User: How does this minibinder sit on its target, a DUF6950 family protein from unclassified Roseateles?

Target: MSTLPKRLPDWPHRLDALVRERLTEPFAWGRNDCCNWAADVVRALRGDDALQEFRDTPRRSAAAALRRIRQRGGIAAGMARAGLEPVLATLATRGDLVLLPQGRWPVLALCEGEFALAPGAAGLVLLPMNYEAEAWAV

Starting design: MSEEKLTPEEVNKEMFAEAIKAMKEDPEVGKRMIRYLVRKIYYSPKESPEKVVKIVKKAMQGNFKAYKIDDPEIVGNLEEAFEEILEELKKE

The predicted pose of the binder on its target:
């Protein structure tokens, strides 16, 4: 039996530093998209790159990115391969990941309580938490 | 199937539809968003209130421009929230 990886002792500081660093960073496929963002969150909180699979996104289009996600069995399958445990969104806390679909686009966002953060065109945007959404403990 | 590539702006249109809906339905949502983000940045590490409000406003206004969000009630409520939080932080 293995235990879940722990967050680093100073994870709250690391989370705040990541948010500050990315506040004005534009969305960019292959660099600062929602999948790369999720991987960066895990890396900041835990110090490992458990979601490294999510960094492999095409640079040119949403359609290519969505196709890559489907080819890998979807977001939840990728989380399971990375060893991240699902949690009820009502129990998600600061630092956990939540999947907030916006129309056809599956937005992976950082839970910060009432709101979740994801890359937008000119920097981070806040999205309302959806307590029926899929979520994962980080 | 033949598919034209979408720009990042085109993809993002749908990505924030629920946030816009929430801000339209309840003006307090946008105000809480602004207060939350400004305070988070203000204390990590502590900086001048004017600088923090400027940085957060830059990101939010840039996103509003990119997504063509110009609803006067939403824009006005956010400006009011920025003014309110700036005054609160200056008194601390």
């Amino acid at each position: 039996m293995s235990t879940l990886p722990k967050r680093l002792p100073d994870w709250p500081h690391r989370l705040d530093a990541l948010v500050r660093e990315r506040l004005t960073e534009p969305f960019a496929w292959g660099r600062n998209d929602c999948c790369n963002w999720a991987a960066d969150v895990v890396r900041a909180l835990r110090g490992d790159d458990a979601l490294q699979e999510f960094r492999d996104t095409p640079r040119r289009s949403a359609a290519a990115a969505l196709r890559r996600i489907r080819q890998r069995g979807g977001i939840a399958a990728g989380m399971a391969r990375a060893g991240l445990e699902p949690v009820l969104a009502t129990l998600a806390t600061r630092g956990d990941l939540v999947l907030l679909p916006q129309g056809r686009w599956p937005v992976l966002a950082l839970c910060e309580g009432e709101f979740a953060l994801a890359p937008g065109a000119a920097g981070l945007v806040l999205l309302p938490m959806n307590y029926e959404a899929e979520a994962w403990a980080v | 199937m033949s598919e034209e590539k979408l720009t990042p702006e085109e993809v993002n249109k749908e990505m924030f539809a629920e946030a816009i809906k929430a801000m339209k339905e309840d003006p307090e949502v946008g105000k809480r968003m602004i207060r939350y983000l400004v305070r988070k940045i203000y204390y990590s590490p502590k900086e001048s209130p004017e600088k923090v409000v400027k940085i957060v406003k830059k990101a939010m206004q840039g996103n509003f421009k990119a997504y063509k969000i110009d609803d006067p009630e939403i824009v006005g409520n956010l400006e009011e929230a920025f003014e309110e939080i700036l005054e609160e932080l200056k008194k601390e």

Model: It uses three helices. On the first, Val11 and Met15 lie against the target's Trp105, while Glu14 pairs with the target's Arg104. On the second, Met33, Tyr36 and Leu37 cover a hydrophobic patch formed by the target's Leu23, Phe115 and Leu126, and Lys40 forms salt bridges with the target's Asp16 and Glu112. On the third, Asn63 and Tyr67 hydrogen-bond to the backbone of the target loop around Ala121. Every structure and outcome here is computed, and none is measured.

User: What happens in the first trial, N12A?

Model: It is predicted to be very harmful. The binder's Asn12 has no consistent target contact in the starting model, yet with alanine there the complex can no longer be placed reliably. The contacts don't explain this.

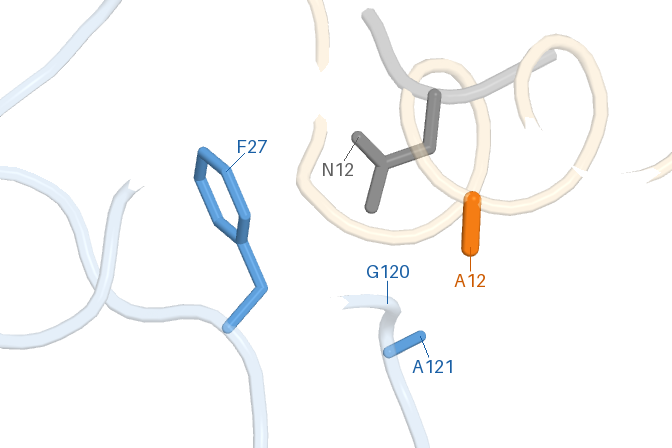
N12A near the target's Phe27, Gly120 and Ala121, with the old side chain gray, the new one orange and target residues blue. Each close-up shows one of several predicted models, with close polar atoms joined by dashes; the discussion ignores those that don't recur across predictions.

User: What about P8A, E18P and Y67E together?

Model: They come out far behind the incumbent, the best design so far, in the prediction. Ala8 reaches the target's Phe27, but position 18 loses its backbone hydrogen bond to the target's Gln102, and Glu67 gives up tyrosine's hold on the target's Ala121. Proline may also distort the first helix, though no single swap can be blamed.

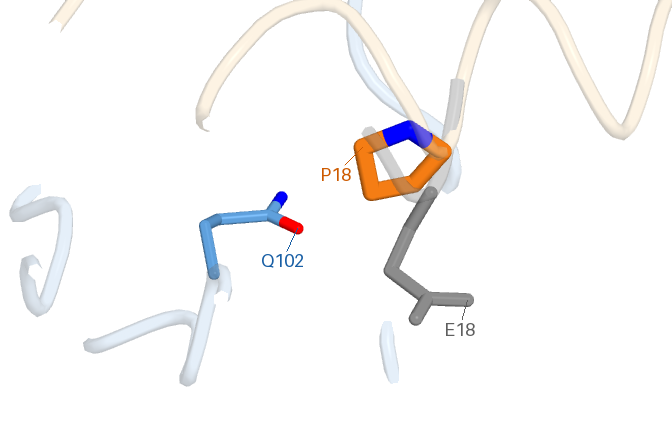
E18P beside the target's Gln102.

User: And Y36H?

Model: That swap is predicted to be harmless, with no real gain. Like tyrosine, histidine rests against the target's Glu112, Phe115 and Leu126 and hydrogen-bonds to the Glu112 backbone. The bond to that glutamate's side chain disappears, which suggests it is dispensable.

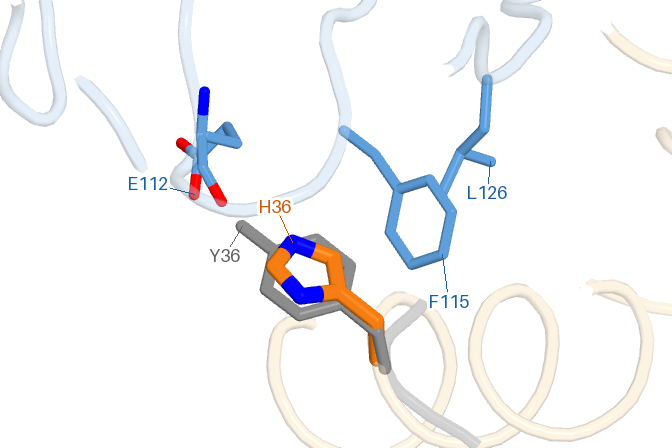
Y36H with the target's Glu112, Phe115 and Leu126.

User: How does K40S fare?

Model: Binding is predicted to weaken. The binder's Lys40 lies along the target's Val19 and bridges its Asp16 and Glu112, whereas serine only grazes Asp16. Nearby binder residues lose contacts too. A long, positive side chain seems to suit this acidic spot, even with the target's Arg94 close by.

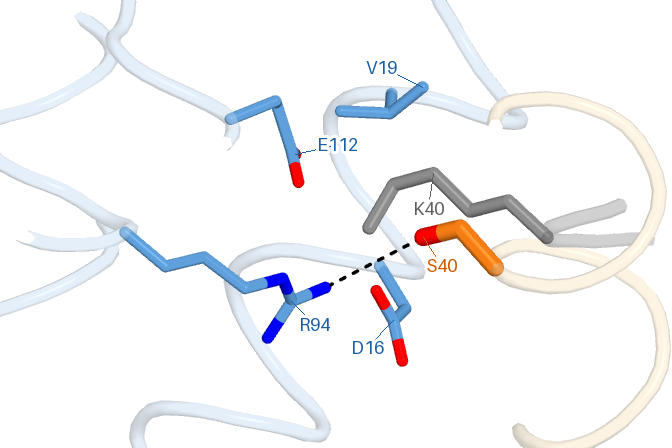
K40S among the target's Asp16, Val19, Arg94 and Glu112.

User: What does E14V do?

Model: It comes out behind in the prediction. Glutamate makes a salt bridge and a backbone hydrogen bond with the target's Arg104, while valine settles against the target's Gln102 and Trp105 instead. A nonpolar, branched side chain may fit this polar loop poorly, and valine is also a weaker helix former.

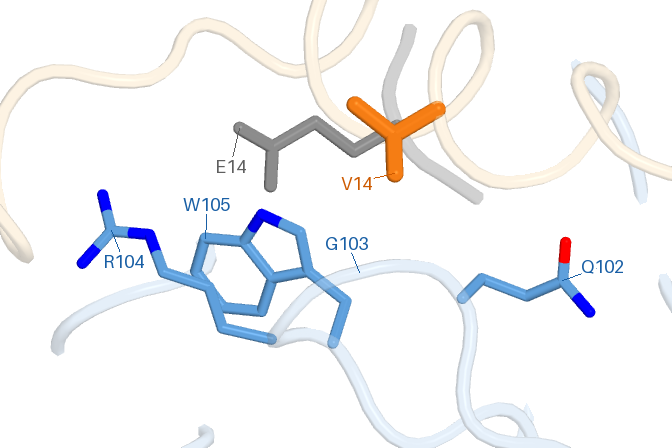
E14V by the target's Gln102, Gly103, Arg104 and Trp105.

User: And the combination of L37V, E47R and V56I?

Model: It is predicted to weaken binding sharply. Leu37 reaches the target's Leu23 and Leu126, but the shorter valine just brushes Leu23. Arg47 replaces a salt bridge to the target's Arg20 with a like charge, and position 56 remains marginal. The binder's Ile55 and Ala59 also leave Leu23, so poorer coverage of that leucine is a plausible cause.

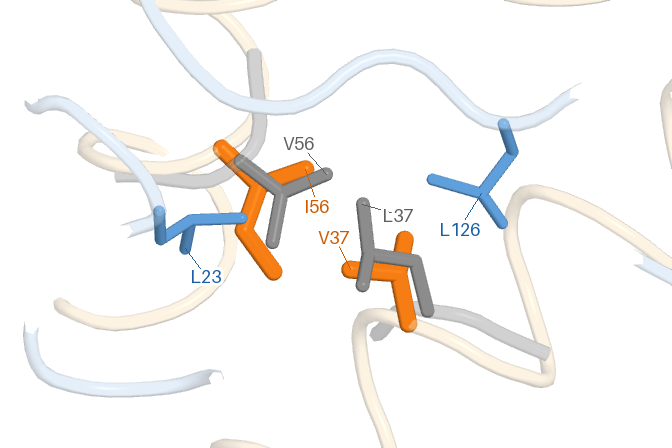
L37V and V56I near the target's Leu23 and Leu126.

User: What comes of E14D, I41L and E47K?

Model: The trio comes out about level in the prediction. Asp14 trades the bonds to the target's Arg104 for contact with its Gly103. Leu41 still touches the target's Arg20 but loses the hydrogen bond there and the contact with Leu23, and Lys47 puts a positive charge near Arg20. So neither original salt bridge looks essential, and valine's trouble at 14 may go beyond losing one.

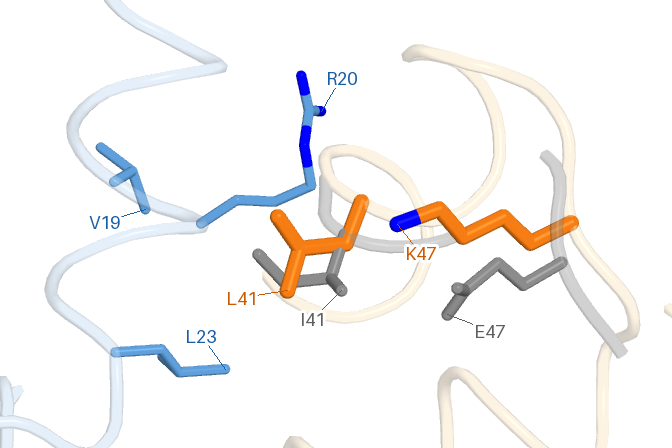
I41L and E47K with the target's Val19, Arg20 and Leu23.

User: How about K5D, S44G and Q61E?

Model: Together they are predicted to be harmful. Binder positions 5 and 61 have no lasting target contact before or after. Ser44 leans on the target's Asp16, whereas glycine only skims its Arg20. Glycine may loosen the second helix, but the added negative charge could matter as well.

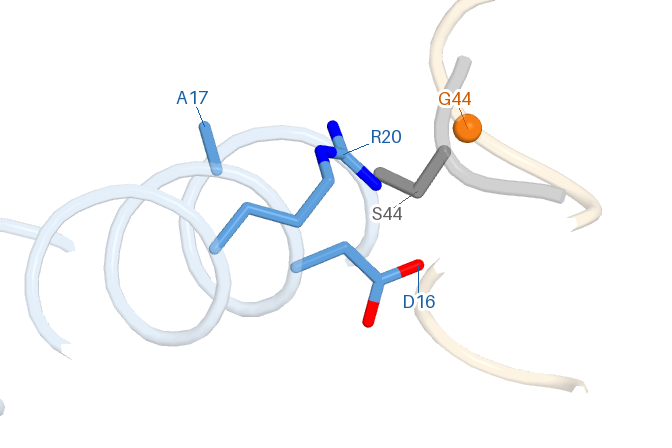
S44G near the target's Asp16, Ala17 and Arg20.

User: What is the outcome of A17L?

Model: It is predicted to be helpful and becomes the incumbent. Alanine grazes the target's Gln102, and leucine has no stable target contact, so the benefit appears indirect. The binder's Pro8 now meets the target's Phe27 and Trp29, and Asn12 meets Phe27, although Tyr36 and Pro45 each lose contact with a partner. Leucine may help seat the first helix differently.

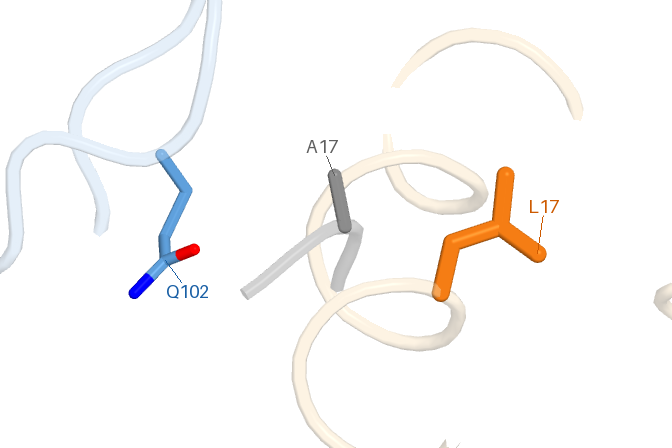
A17L near the target's Gln102.

User: With that carried forward, what does G62V do?

Model: The prediction puts it far behind. Glycine and valine both make only glancing contact with the target's Ala122, but elsewhere the binder's Pro8, Glu14 and Ser44 lose interactions while Asn12 and Tyr36 gain some. A branched side chain here may nudge the binder out of position.

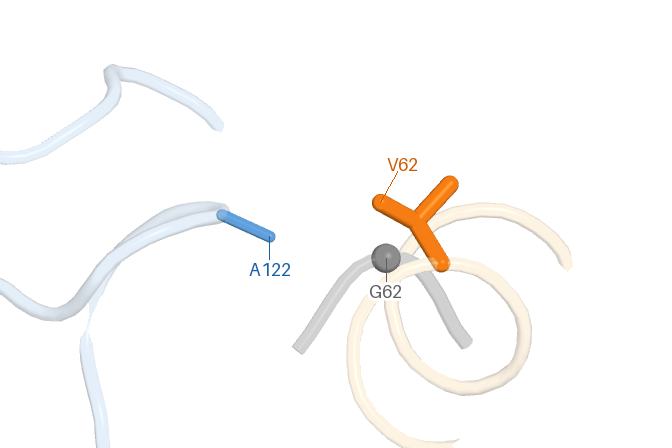
G62V beside the target's Ala122.

User: And I55L?

Model: Predicted binding is essentially unchanged, so the incumbent stays. In that design Ile55 only brushes the target's Leu23 and Thr24, and leucine sits more firmly on Leu23. Meanwhile the binder's Leu6 and Pro8 slip off the target's Trp105 and Trp29, perhaps offsetting the gain.

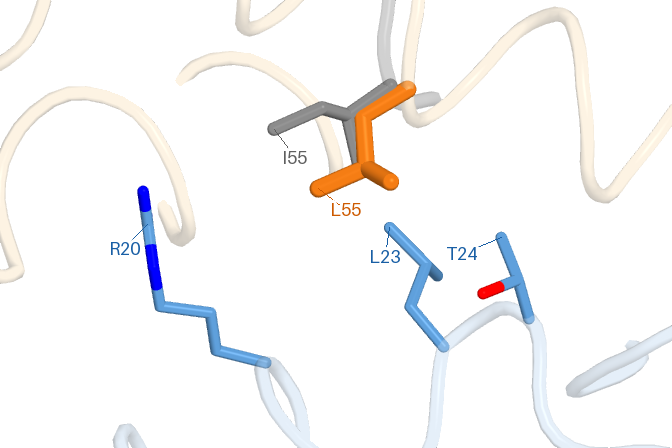
I55L with the target's Arg20, Leu23 and Thr24.

User: How does Y36R turn out?

Model: This swap is predicted to be severely harmful. Tyrosine lies against the target's Phe115 and hydrogen-bonds to its Glu112, but with arginine no dependable binding position emerges. Since histidine is tolerated, the likely problem is a long, charged side chain on a hydrophobic patch, despite the glutamates nearby.

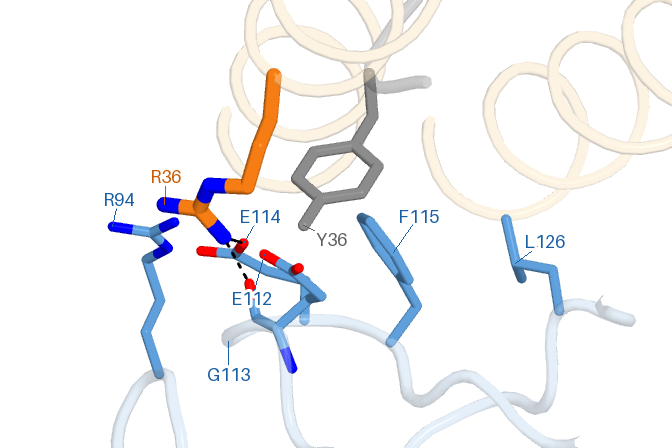
Y36R among the target's Arg94, Glu112, Glu114, Phe115 and Leu126.

User: What about A66R?

Model: It comes out far behind in the prediction. Both side chains touch the target's Ala121, but with arginine the binder's Glu14, Phe16 and Leu37 lose their respective holds on the target's Arg104, Val125 and Leu23. Some new contacts form, yet the extra bulk probably displaces the binder.

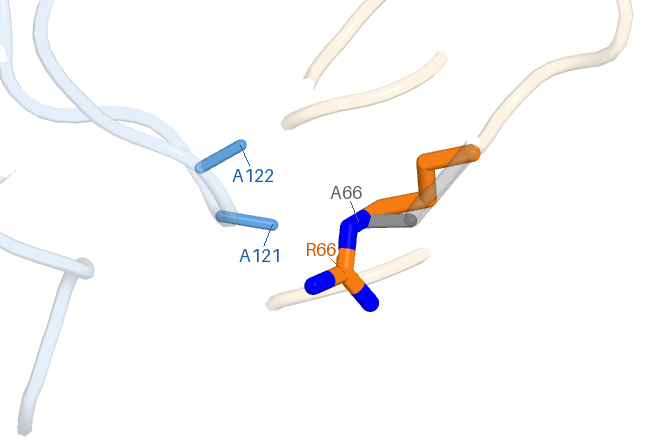
A66R by the target's Ala121 and Ala122.

User: And E4R?

Model: A large loss of binding is predicted. In the incumbent, Glu4, in the binder's opening loop, touches the target's Ala63 and forms a salt bridge with its Arg67. The variant has no reliable docked arrangement, plausibly because reversing the charge turns attraction into repulsion.

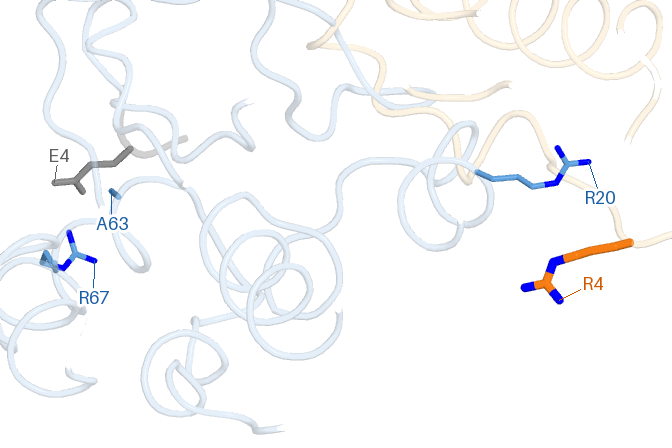
E4R laid onto the earlier design's pose, with the target's Arg20, Ala63 and Arg67.

User: What happens with N12A, Y36R and P45E?

Model: The set is predicted to be very harmful. Beforehand, Asn12 touches the target's Phe27, Tyr36 its Glu112 and Phe115, and Pro45 just reaches its Arg20. Afterwards the complex is too uncertain to read. N12A and Y36R each do that alone, so this says little about P45E.

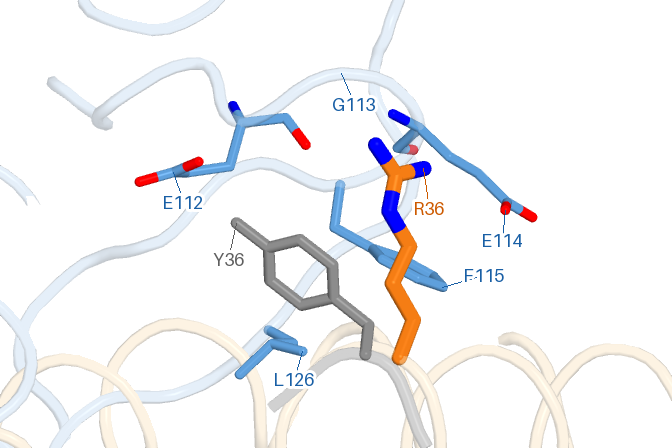
Y36R laid onto the earlier design's pose, with the target's Glu112, Glu114, Phe115 and Leu126.

User: How do M15A, F16A and L37F fare?

Model: They fall far behind in the prediction. Met15 covers the target's Val107, Val125 and Leu127, and Phe16 adds to the cover of Val125. The alanines abandon both valines, with Ala15 touching the target's Gln102 and Leu127. Phe37 extends from the target's Leu23 to its Leu117 and Leu126, but the binder's Pro8 and Asn12 leave the target's Phe27. Stripping hydrophobic bulk from the first helix is a likely cause, though the swaps aren't separated.

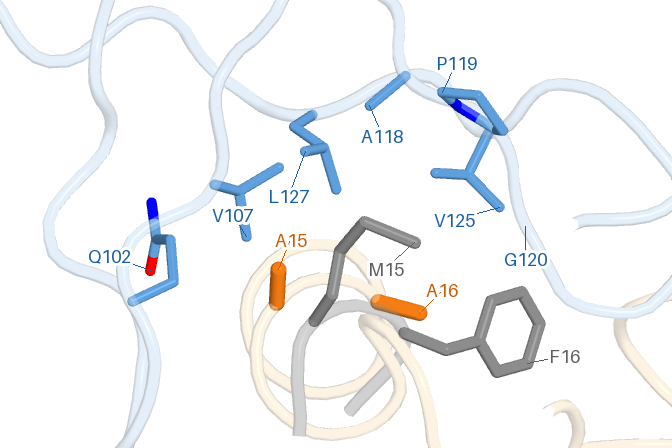
M15A and F16A with the target's Gln102, Val107, Val125 and Leu127.

User: And L6A, Y36L and P45E?

Model: This combination is predicted to strengthen binding and takes over as the incumbent. Ala6 gives up leucine's contact with the target's Trp105. Leu36 stays on the target's Phe115 while letting go of its Glu112. Where proline hardly reaches the target's Arg20, Glu45 lies against it and forms a salt bridge. The binder's Val29 also gains Phe115, and Ile55 gains Arg20. Nonpolar cover and complementary charge both make sense, but the credit belongs to the set.

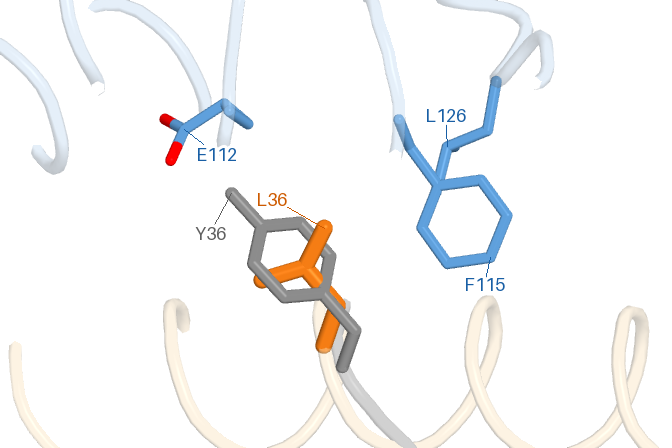
Y36L with the target's Glu112, Phe115 and Leu126.

User: From there, what do N12A, E18Q and L36R do?

Model: They are predicted to weaken binding greatly. In the incumbent, Asn12 touches the target's Phe27 and hydrogen-bonds to its Pro119 backbone, and alanine does neither. Gln18 keeps glutamate's contact with the target's Gln102. Arg36 stays on the target's Phe115 and gains a salt bridge to its Glu114, but the binder's Val29 and Arg32 lose Phe115, and Arg32 loses its close fit against Glu114. The two arginines may compete, though N12A could account for the loss by itself.

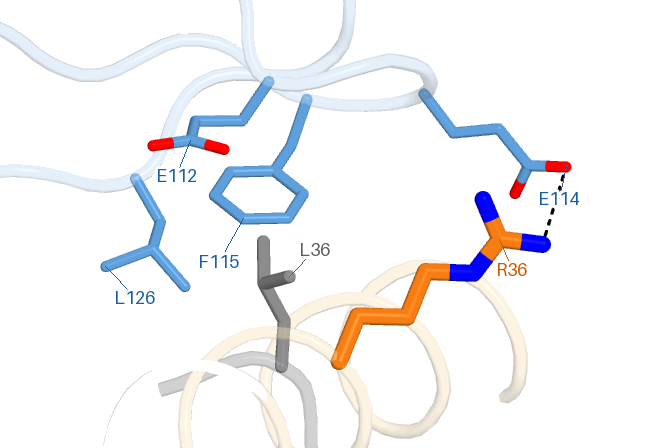
L36R with the target's Glu112, Glu114, Phe115 and Leu126.

User: Which design is best overall?

Model: The one carrying L6A, A17L, Y36L and P45E. It comes out far ahead of the start in the prediction, with a confidently modelled interface.

Final design: MSEEKATPEEVNKEMFLEAIKAMKEDPEVGKRMIRLLVRKIYYSEKESPEKVVKIVKKAMQGNFKAYKIDDPEIVGNLEEAFEEILEELKKE

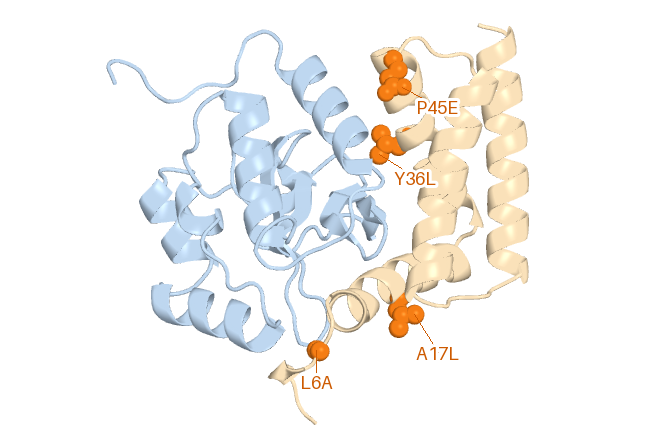
The final complex, with the target pale blue, the binder pale orange and side chains that differ from the start as orange spheres.

User: So what does this target want from a binder?

Model: The predictions favor broad hydrophobic cover with well-placed polar groups around it. On the first helix, that means Pro8 and Val11 against the target's Trp29, and large nonpolar residues at 15 and 16 over its Val125. Asparagine is favored at 12 and leucine at 17, the latter apparently indirectly. Position 14 does better with glutamate than valine, and tolerates aspartate in combination.

On the second helix, Val29, Met33, Leu36 and Leu37 cover the target's Phe115, Leu126 and Leu23. Position 36 also accepts tyrosine or histidine. Charges are best matched: Lys40 to the target's Asp16 and Glu112, Glu45 to its Arg20 and Glu4 to its Arg67, although Glu45 is supported only as part of a set. On the third helix, Asn63 and Tyr67 hold the backbone of the target's Ala121 loop, with small residues favored at 62 and 66.

The predictions argue against alanine at 12, serine at 40, valine at 62 and arginine at 4, 36 or 66. Shrinking the side chains at 15, 16, 37 or 44, or putting proline at 18, also looks risky, though those swaps appear only in combinations.